The target is an aldo/keto reductase from the Terrabacteria group.

Target sequence: MKSGIAREDVFLVSKVWIQDAGYDRTIRSFEKTLENLQTDYLDLYLIHMPYGDYYGSWRAMEKLYRDGRIKAIGVCNFEADRLVDLILSHEVMPAVNQIEIHPFCQQKELRKVMEMYDIRMTAWAPFVEGRSGIFQNDTLAAIGSAYNKTPAQVILRWLIQEGIAVIPKSVHRERIEENFMVDDFQLADAEMEKIRDMDTRDTMILAIRSLDEVYRLHEIRFEQ

Starting nanobody, numbered sequentially: QVQLQESGGGLVQAGGSLRLSCAASGTLFFLSTLGWYRQAPGKERELVASILSIGRTNYADSVKGRFTISRDNAKNTVYLQMNSLKPEDTAVYYCAVKEGRTRGLEGNYDYWGQGTQVTVSS

Predicted structure:
């Protein structure tokens, strides 16, 4: 924790990985995370992937949430069916579902389900990790030039206007608009529609339903 | 410790406008449901407007078209713009925050401000 900044002004997020799924394993991984961060609570704790004993993890996270050790609990990469099944099987509903969202993958159907439960959609890889020519995309560049803004700034503004958050790991909450100078312009409805038309309706980075991806992700280990 | 600080109340003539503000601290504001309630003397507290974390709004029938709830997540502040005020809008207005996500308790707000008086004279 950096000196001179009060803990309550810092937003700390962590995730439980597949290797640590399950009730007892999640608790042990959580306690280790608190030791490593030198804090006695997290602001947000997420199930990283819908693999392994994540129902066990969720029950552990509900306990930690009720005990005040975690201020909000949520999930990542949950499709609608798994998300609703988790909700209906438990007492505490996820606050967020963090998923791959960028102009080429907009998750429109999942958003409808998440809105039914007031679950905040949050993005990872909003810039496609720099792939697919995202920063040289003609549509984004044309829109940006009208405002003297870059494609990256256009993407961030689009996310803000769609109500999709990007959660920084350990900085002040909801400061992205100020940090990237995207609070001084607003995309018109026609411009928003042009971006909506960029949606391919497929992921480009994480194919959670593919068998190859399941094998690959179960083999990844994170050291504490 | 969640703290809620209302401001913007006061005395106004019928037909006038007021803007209430509520600054929140100690909460995960961008994940919270925010609400404005009011309580007139001798009446039960009633919901005036609410806004979900995703931005969906809801209004009491008595204020639809006249009041607008909004939120500024960067400033951790919820607003209630009150236009075309009527004497029956006179009440103490309370800011409320719901952080709890327990199924079946979706209407339960966890934290409440001290309230700000709004008085509308004829």
């Amino acid at each position: 924790m950096k000196s001179g900044i009060a803990r309550e002004d810092v937003f700390l997020v962590s995730k439980v990985w597949i290797q640590d799924a399950g009730y007892d394993r999640t608790i042990r991984s959580f306690e280790k995370t608190l030791e490593n961060l030198q804090t006695d609570y997290l602001d947000l704790y997420l199930i990283h992937m819908p693999y392994g004993d994540y129902y066990g993890s969720w029950r552990a996270m509900e306990k930690l949430y009720r005990d005040g050790r975690i201020k909000a609990i949520g999930v990542c990469n949950f499709e609608a069916d798994r998300l609703v099944d988790l909700i209906l099987s438990h007492e505490v509903m996820p606050a967020v579902n963090q998923i791959e969202i960028h102009p080429f993958c907009q998750q429109k159907e999942l958003r409808k389900v998440m809105e039914m439960y007031d679950i905040r959609m949050t993005a990872w890889a909003p810039f496609v990790e720099g792939r697919s020519g995202i920063f040289q995309n003609d549509t984004l560049a044309a829109i940006g030039s009208a405002y003297n803004k870059t494609p990256a700034q256009v993407i961030l503004r689009w996310l803000i206007q769609e109500g999709i958050a990007v959660i920084p790991k350990s900085v002040h909450r909801e400061r992205i608009e100020e940090n990237f100078m995207v609070d001084d312009f607003q995309l018109a409805d026609a411009e928003m529609e042009k971006i909506r038309d960029m949606d391919t309706r497929d992921t480009m980075i994480l194919a959670i339903r593919s068998l190859d991806e399941v094998y690959r992700l179960h083999e990844i280990r994170f050291e504490q | 410790q969640v703290q809620l600080q209302e401001s913007g109340g006061g005395l106004v003539q019928a037909g006038g406008s007021l803007r209430l503000s509520c600054a929140a601290s100690g909460t995960l504001f961008f994940l919270s449901t925010l609400g404005w309630y009011r309580q007139a003397p001798g009446k039960e507290r009633e919901l005036v407007a609410s806004i979900l974390s995703i931005g969906r709004t809801n209004y009491a029938d008595s204020v639809k078209g006249r009041f607008t709830i909004s939120r500024d997540n960067a400033k951790n502040t919820v607003y209630l713009q009150m236009n075309s005020l009527k004497p029956e809008d006179t009440a103490v207005y309370y800011c409320a925050v719901k952080e709890g996500r327990t199924r079946g308790l979706e209407g339960n707000y966890d934290y409440w401000g001290q309230g700000t008086q709004v008085t509308v004279s004829s």

All structures and binding effects here are predictions from modelled interfaces, not measurements.

## Variant 1

Q: Does R101V+E106F cost us any predicted binding?

A: Yes, a great deal, so the starting design remains the current lead. Both mutations lie in CDR3. Binder R101 hydrogen-bonds to the target backbone at M93, P94, Y117 and D118 and forms a salt bridge with D118, while binder E106 rests against target M93. The variant cannot be placed reliably. Valine lacks arginine's reach and charge, a plausible cause, though E106F may contribute.

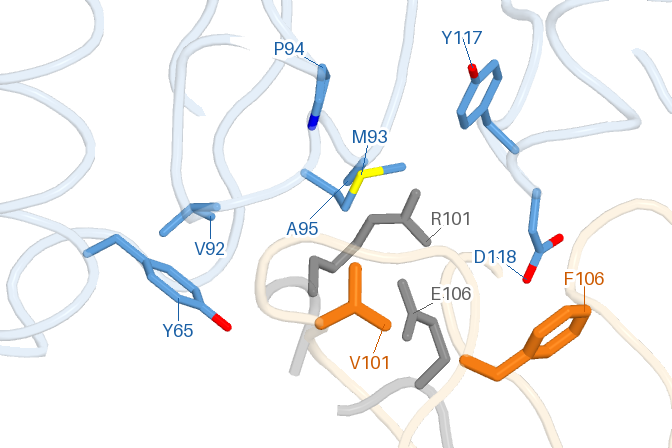
R101V+E106F near target M93, P94, Y117 and D118, with old side chains gray, new ones orange and target residues blue. The close-ups each come from a single predicted structure, whose polar contacts are dashed; the text goes by what most predictions agree on, which may be fewer bonds.

## Variant 2

Q: For predicted binding, is L52I+K98D an upgrade or a downgrade?

A: Neither; it is a sideways move and is not kept. In CDR2, isoleucine leans on target D118 just as leucine does. CDR3 position 98 makes no lasting target contact with either charge. Elsewhere, binder T27 picks up target D9 and D43, while binder T33 and S53 each give up a hydrogen bond to D118.

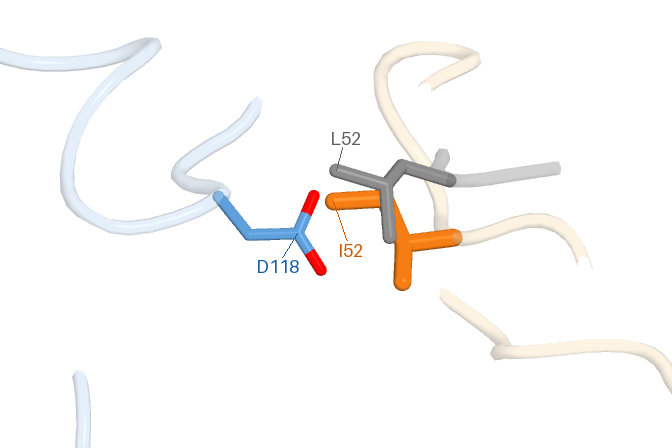
L52I beside target D118.

## Variant 3

Q: Is I54L+R101Y a help, a hindrance or neither for predicted binding?

A: A hindrance, so the current lead stands. Leucine at CDR2 position 54 preserves the contacts with target E115 and D118 and adds R120. Binder Y101 still lies against target M93 and A95 and gains a backbone hydrogen bond to Y65, but the salt bridge and the bonds to P94, Y117 and D118 disappear. The ring seems to fill the space without replacing arginine's polar contacts, although the mutations are not tested separately.

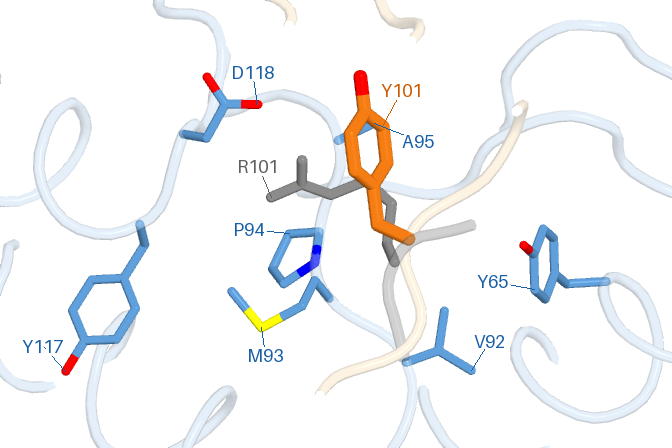
R101Y among target Y65, M93, A95 and D118.

## Variant 4

Q: Would T27V+S53Q likely compromise the binder's hold?

A: Unlikely; the predicted hold tightens, and this becomes the current lead. In CDR2, binder Q53 retains serine's backbone bonds to target D118 and R120. Its longer side chain also lies against both and hydrogen-bonds to the backbone of A95 and D118. CDR1 position 27 has no persistent contact before or after, and binder T33 loses its bond to D118. Glutamine's reach is the visible explanation, but T27V may share the credit.

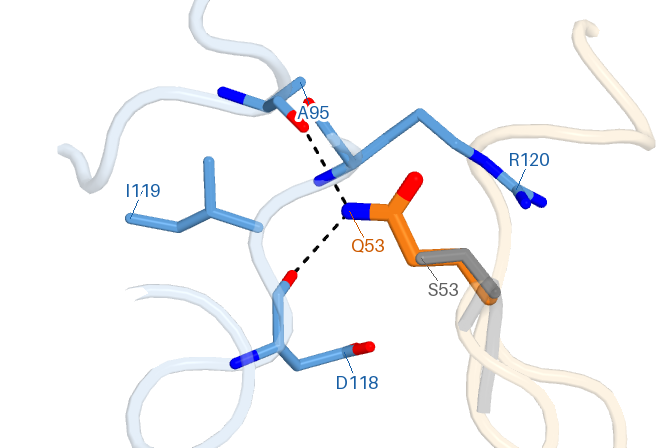
S53Q beside target A95, D118 and R120.

## Variant 5

Q: Which direction does predicted binding move with L28F+R101L?

A: Sharply downward, and both mutations are dropped. In the current lead, CDR1 residue L28 nestles against target F11, D43 and K71. The variant yields no dependable bound structure, so any crowding by phenylalanine is conjecture. Leucine at binder position 101, like valine, offers neither side-chain hydrogen bonds nor a charge to pair with target D118.

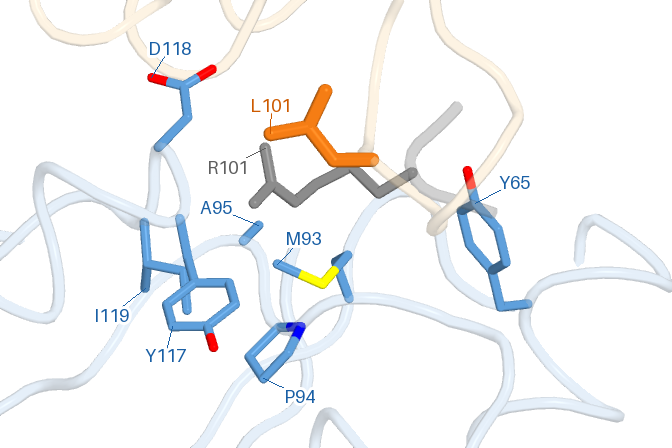
R101L near target M93, P94, Y117 and D118.

## Variant 6

Q: Is F30Y+R101K predicted to bind more tightly than the current lead?

A: No, less tightly, and it is set aside. In CDR1, replacing F30 with tyrosine trades contact with target F11 for packing and an extra hydrogen bond at R120. Binder K101 preserves the D118 salt bridge but loses the bonds to target Y65 and P94 and one to M93. Charge alone may be insufficient, since arginine's broad tip donates more hydrogen bonds. The lost aromatic contact could also matter.

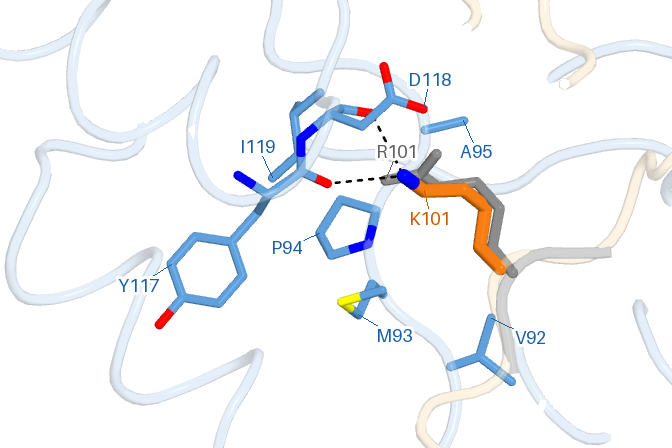
R101K near target M93, P94, Y117 and D118.

## Variant 7

Q: Does F30N+T33Y cost us anything in modelled binding?

A: Yes, heavily; the current lead is unchanged. Binder F30 sits against target F11, while T33, also in CDR1, only grazes target D118. How the variant would bind is unclear. Asparagine removes a hydrophobic ring and tyrosine adds bulk near D118, and either might disrupt the fit.

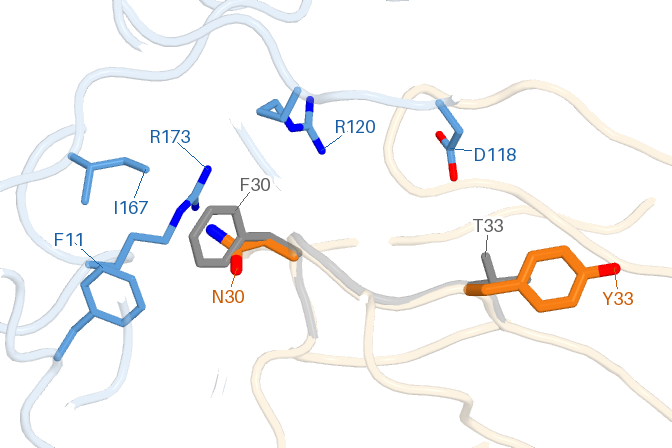
F30N+T33Y laid onto the earlier design's pose, near target F11, D118 and R120.

## Variant 8

Q: Is L31G+L52W a predicted upgrade or downgrade?

A: A large downgrade, so it goes no further. CDR1 residue L31 contacts V96 in a target strand, and binder L52 contacts D118 in a target loop. No convincing complex emerges. Glycine may leave a gap and loosen CDR1, while tryptophan may be too large for a spot that accommodates leucine or isoleucine.

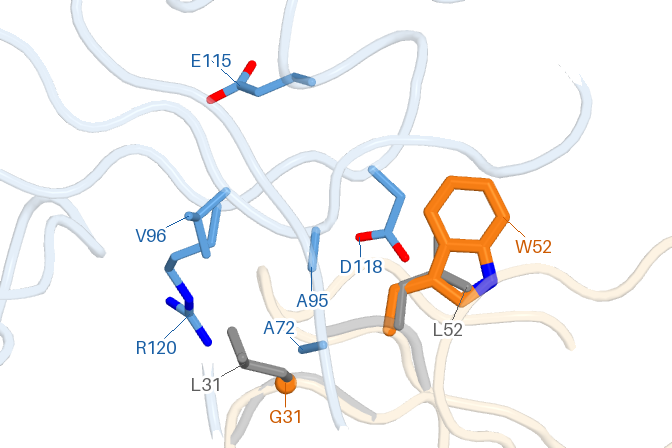
L31G+L52W laid onto the earlier design's pose, near target V96, E115 and D118.

## Variant 9

Q: What is the verdict on L52R+I54R: a help, a hindrance or neither?

A: A major hindrance to predicted binding, and it is rejected. Positive charges might seem suited to the acidic target residues E115 and D118. Yet binder R52 only adds a bond to E115's backbone, and binder R54 abandons isoleucine's contacts with both and approaches the target's positive R111. Binder Q53 loses contacts with D118, and R101 loses its salt bridge. Repulsion and a disturbed fit around D118 probably outweigh the new bond.

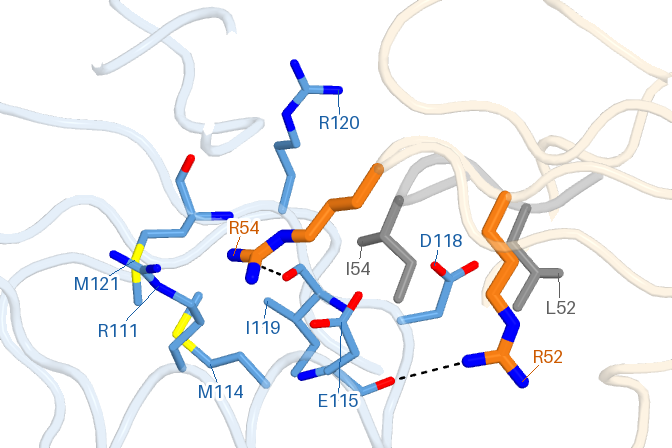
L52R+I54R near target R111, E115 and D118.

## Variant 10

Q: Would L52I+Q53L likely weaken the hold on the target?

A: Yes, severely in the prediction, so the current lead stays. The variant has no trustworthy placement. Because L52I is tolerated in variant 2, albeit in another background, suspicion falls on Q53L. Leucine cannot make glutamine's side-chain bonds to the backbone of target A95 and D118. Both serine and glutamine can hydrogen-bond, suggesting that binder position 53 needs a polar group.

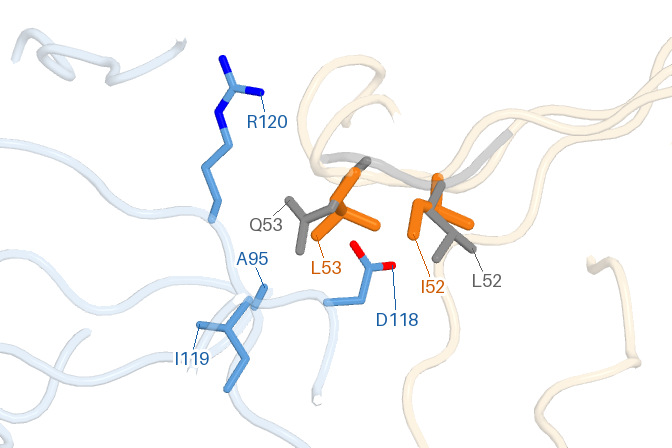
L52I+Q53L near target A95, D118 and R120.

## Variant 11

Q: Which way does modelled binding go with L28I+R103G?

A: Downward, and neither mutation is carried forward. Binder I28 keeps leucine's contacts with target F11, D43 and K71. In CDR3, R103 hydrogen-bonds to the target backbone at I87, L88, H90 and E91 and lies against I87 and M93, whereas glycine merely brushes E91. That loss is the likelier cause, and new contacts from binder L105 to target Y117 and D118 evidently do not compensate.

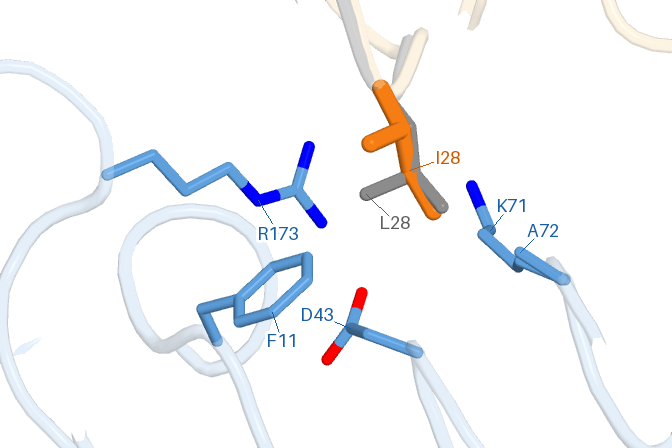
L28I beside target F11, D43 and K71.

## Variant 12

Q: Is G26T+I54V expected to bind more tightly than the current lead?

A: Yes, more tightly, and it takes over as the current lead. Binder V54 keeps isoleucine's contacts with target E115 and D118. In CDR1, T26 loses glycine's backbone bond to target K71, but neighbouring V27 now settles against target D9 and F11. Binder R101 and R103 shed bonds to target Y117 and L88, respectively. A shift in CDR1 may help, though the contacts do not clearly explain the gain or single out either mutation.

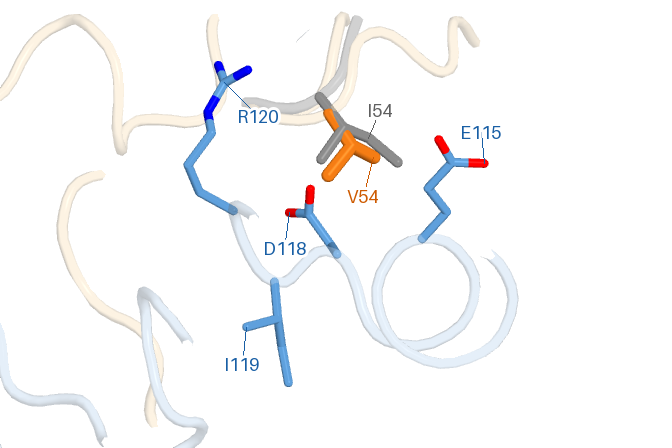
I54V beside target E115 and D118.

## Variant 13

Q: Does F30W+L31N carry a cost in predicted binding?

A: Yes, a large one, so the current lead holds. Binder F30 contacts target F11 and I167, and binder L31 contacts target V96 and R120. The variant's position on the target is uncertain. Tryptophan may overfill one site, while asparagine brings a polar group to the other's hydrophobic contact.

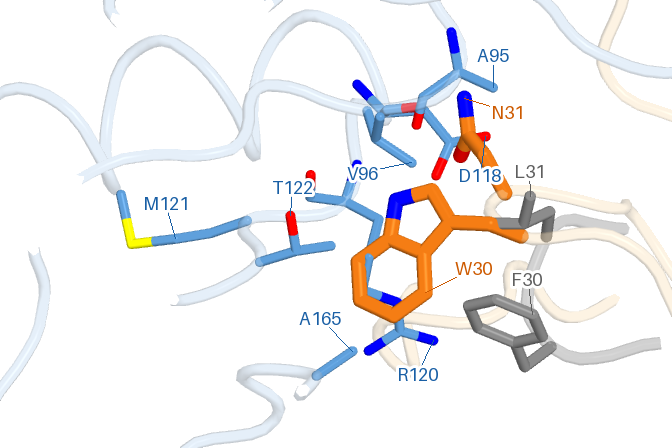
F30W+L31N laid onto the earlier design's pose, near target V96, R120 and A165.

## Variant 14

Q: In the prediction, is L31Y+R103Q an upgrade or a downgrade?

A: A steep downgrade, and it is not adopted. Again no reliable complex forms. Tyrosine may be too bulky for binder L31's place against target V96 and R120. Glutamine is uncharged and shorter than binder R103, so it may miss the backbone of target I87 and H90. Either change could be responsible.

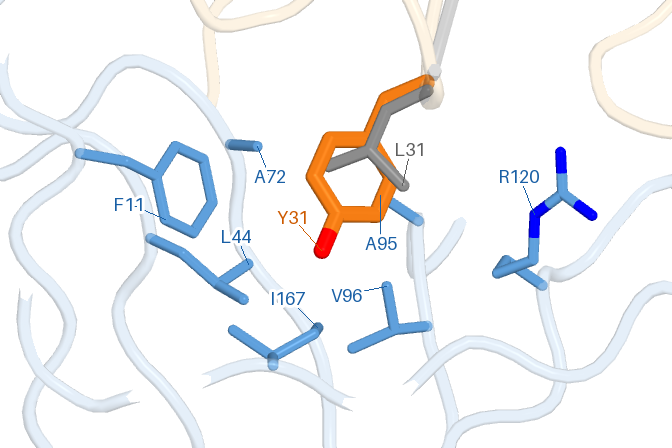
L31Y laid onto the earlier design's pose, near target F11, V96 and R120.

## What the predictions favor

The best design overall is variant 12, carrying G26T+T27V+S53Q+I54V. It is predicted to bind far better than the start, with a confidently modelled interface.

Final sequence: QVQLQESGGGLVQAGGSLRLSCAASTVLFFLSTLGWYRQAPGKERELVASILQVGRTNYADSVKGRFTISRDNAKNTVYLQMNSLKPEDTAVYYCAVKEGRTRGLEGNYDYWGQGTQVTVSS

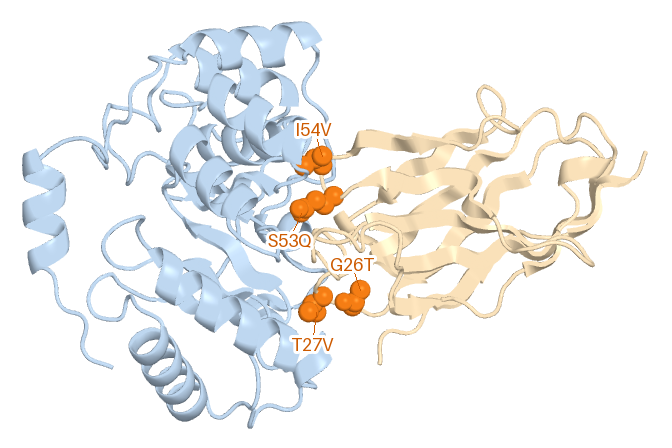
The whole final complex, with the target pale blue, the binder pale orange and side chains that differ from the start as orange spheres.

Every mutation comes paired with another, so preferences at single positions are inferences.

In CDR1, the predictions favor hydrophobic side chains fitted to the surface around target F11, V96 and I167: binder V27, L28, F30 and L31. Every variant that replaces F30 or L31 fares worse, whether the substitute is larger or smaller.

In CDR2, they favor glutamine at 53, reaching the backbone of target A95 and D118, flanked by modest aliphatic residues such as L52 and V54. Binder R56 adds a bond to the backbone of target E115.

In CDR3, they favor arginine at both 101 and 103. R101 pairs with target D118 and bonds to the backbone around M93 and P94, while R103 binds the backbone at target I87, H90 and E91.

The changes to avoid are replacing either of those arginines, even with lysine at 101, removing the polar group at 53, adding bulk at 52, and bringing positive charge near target R111.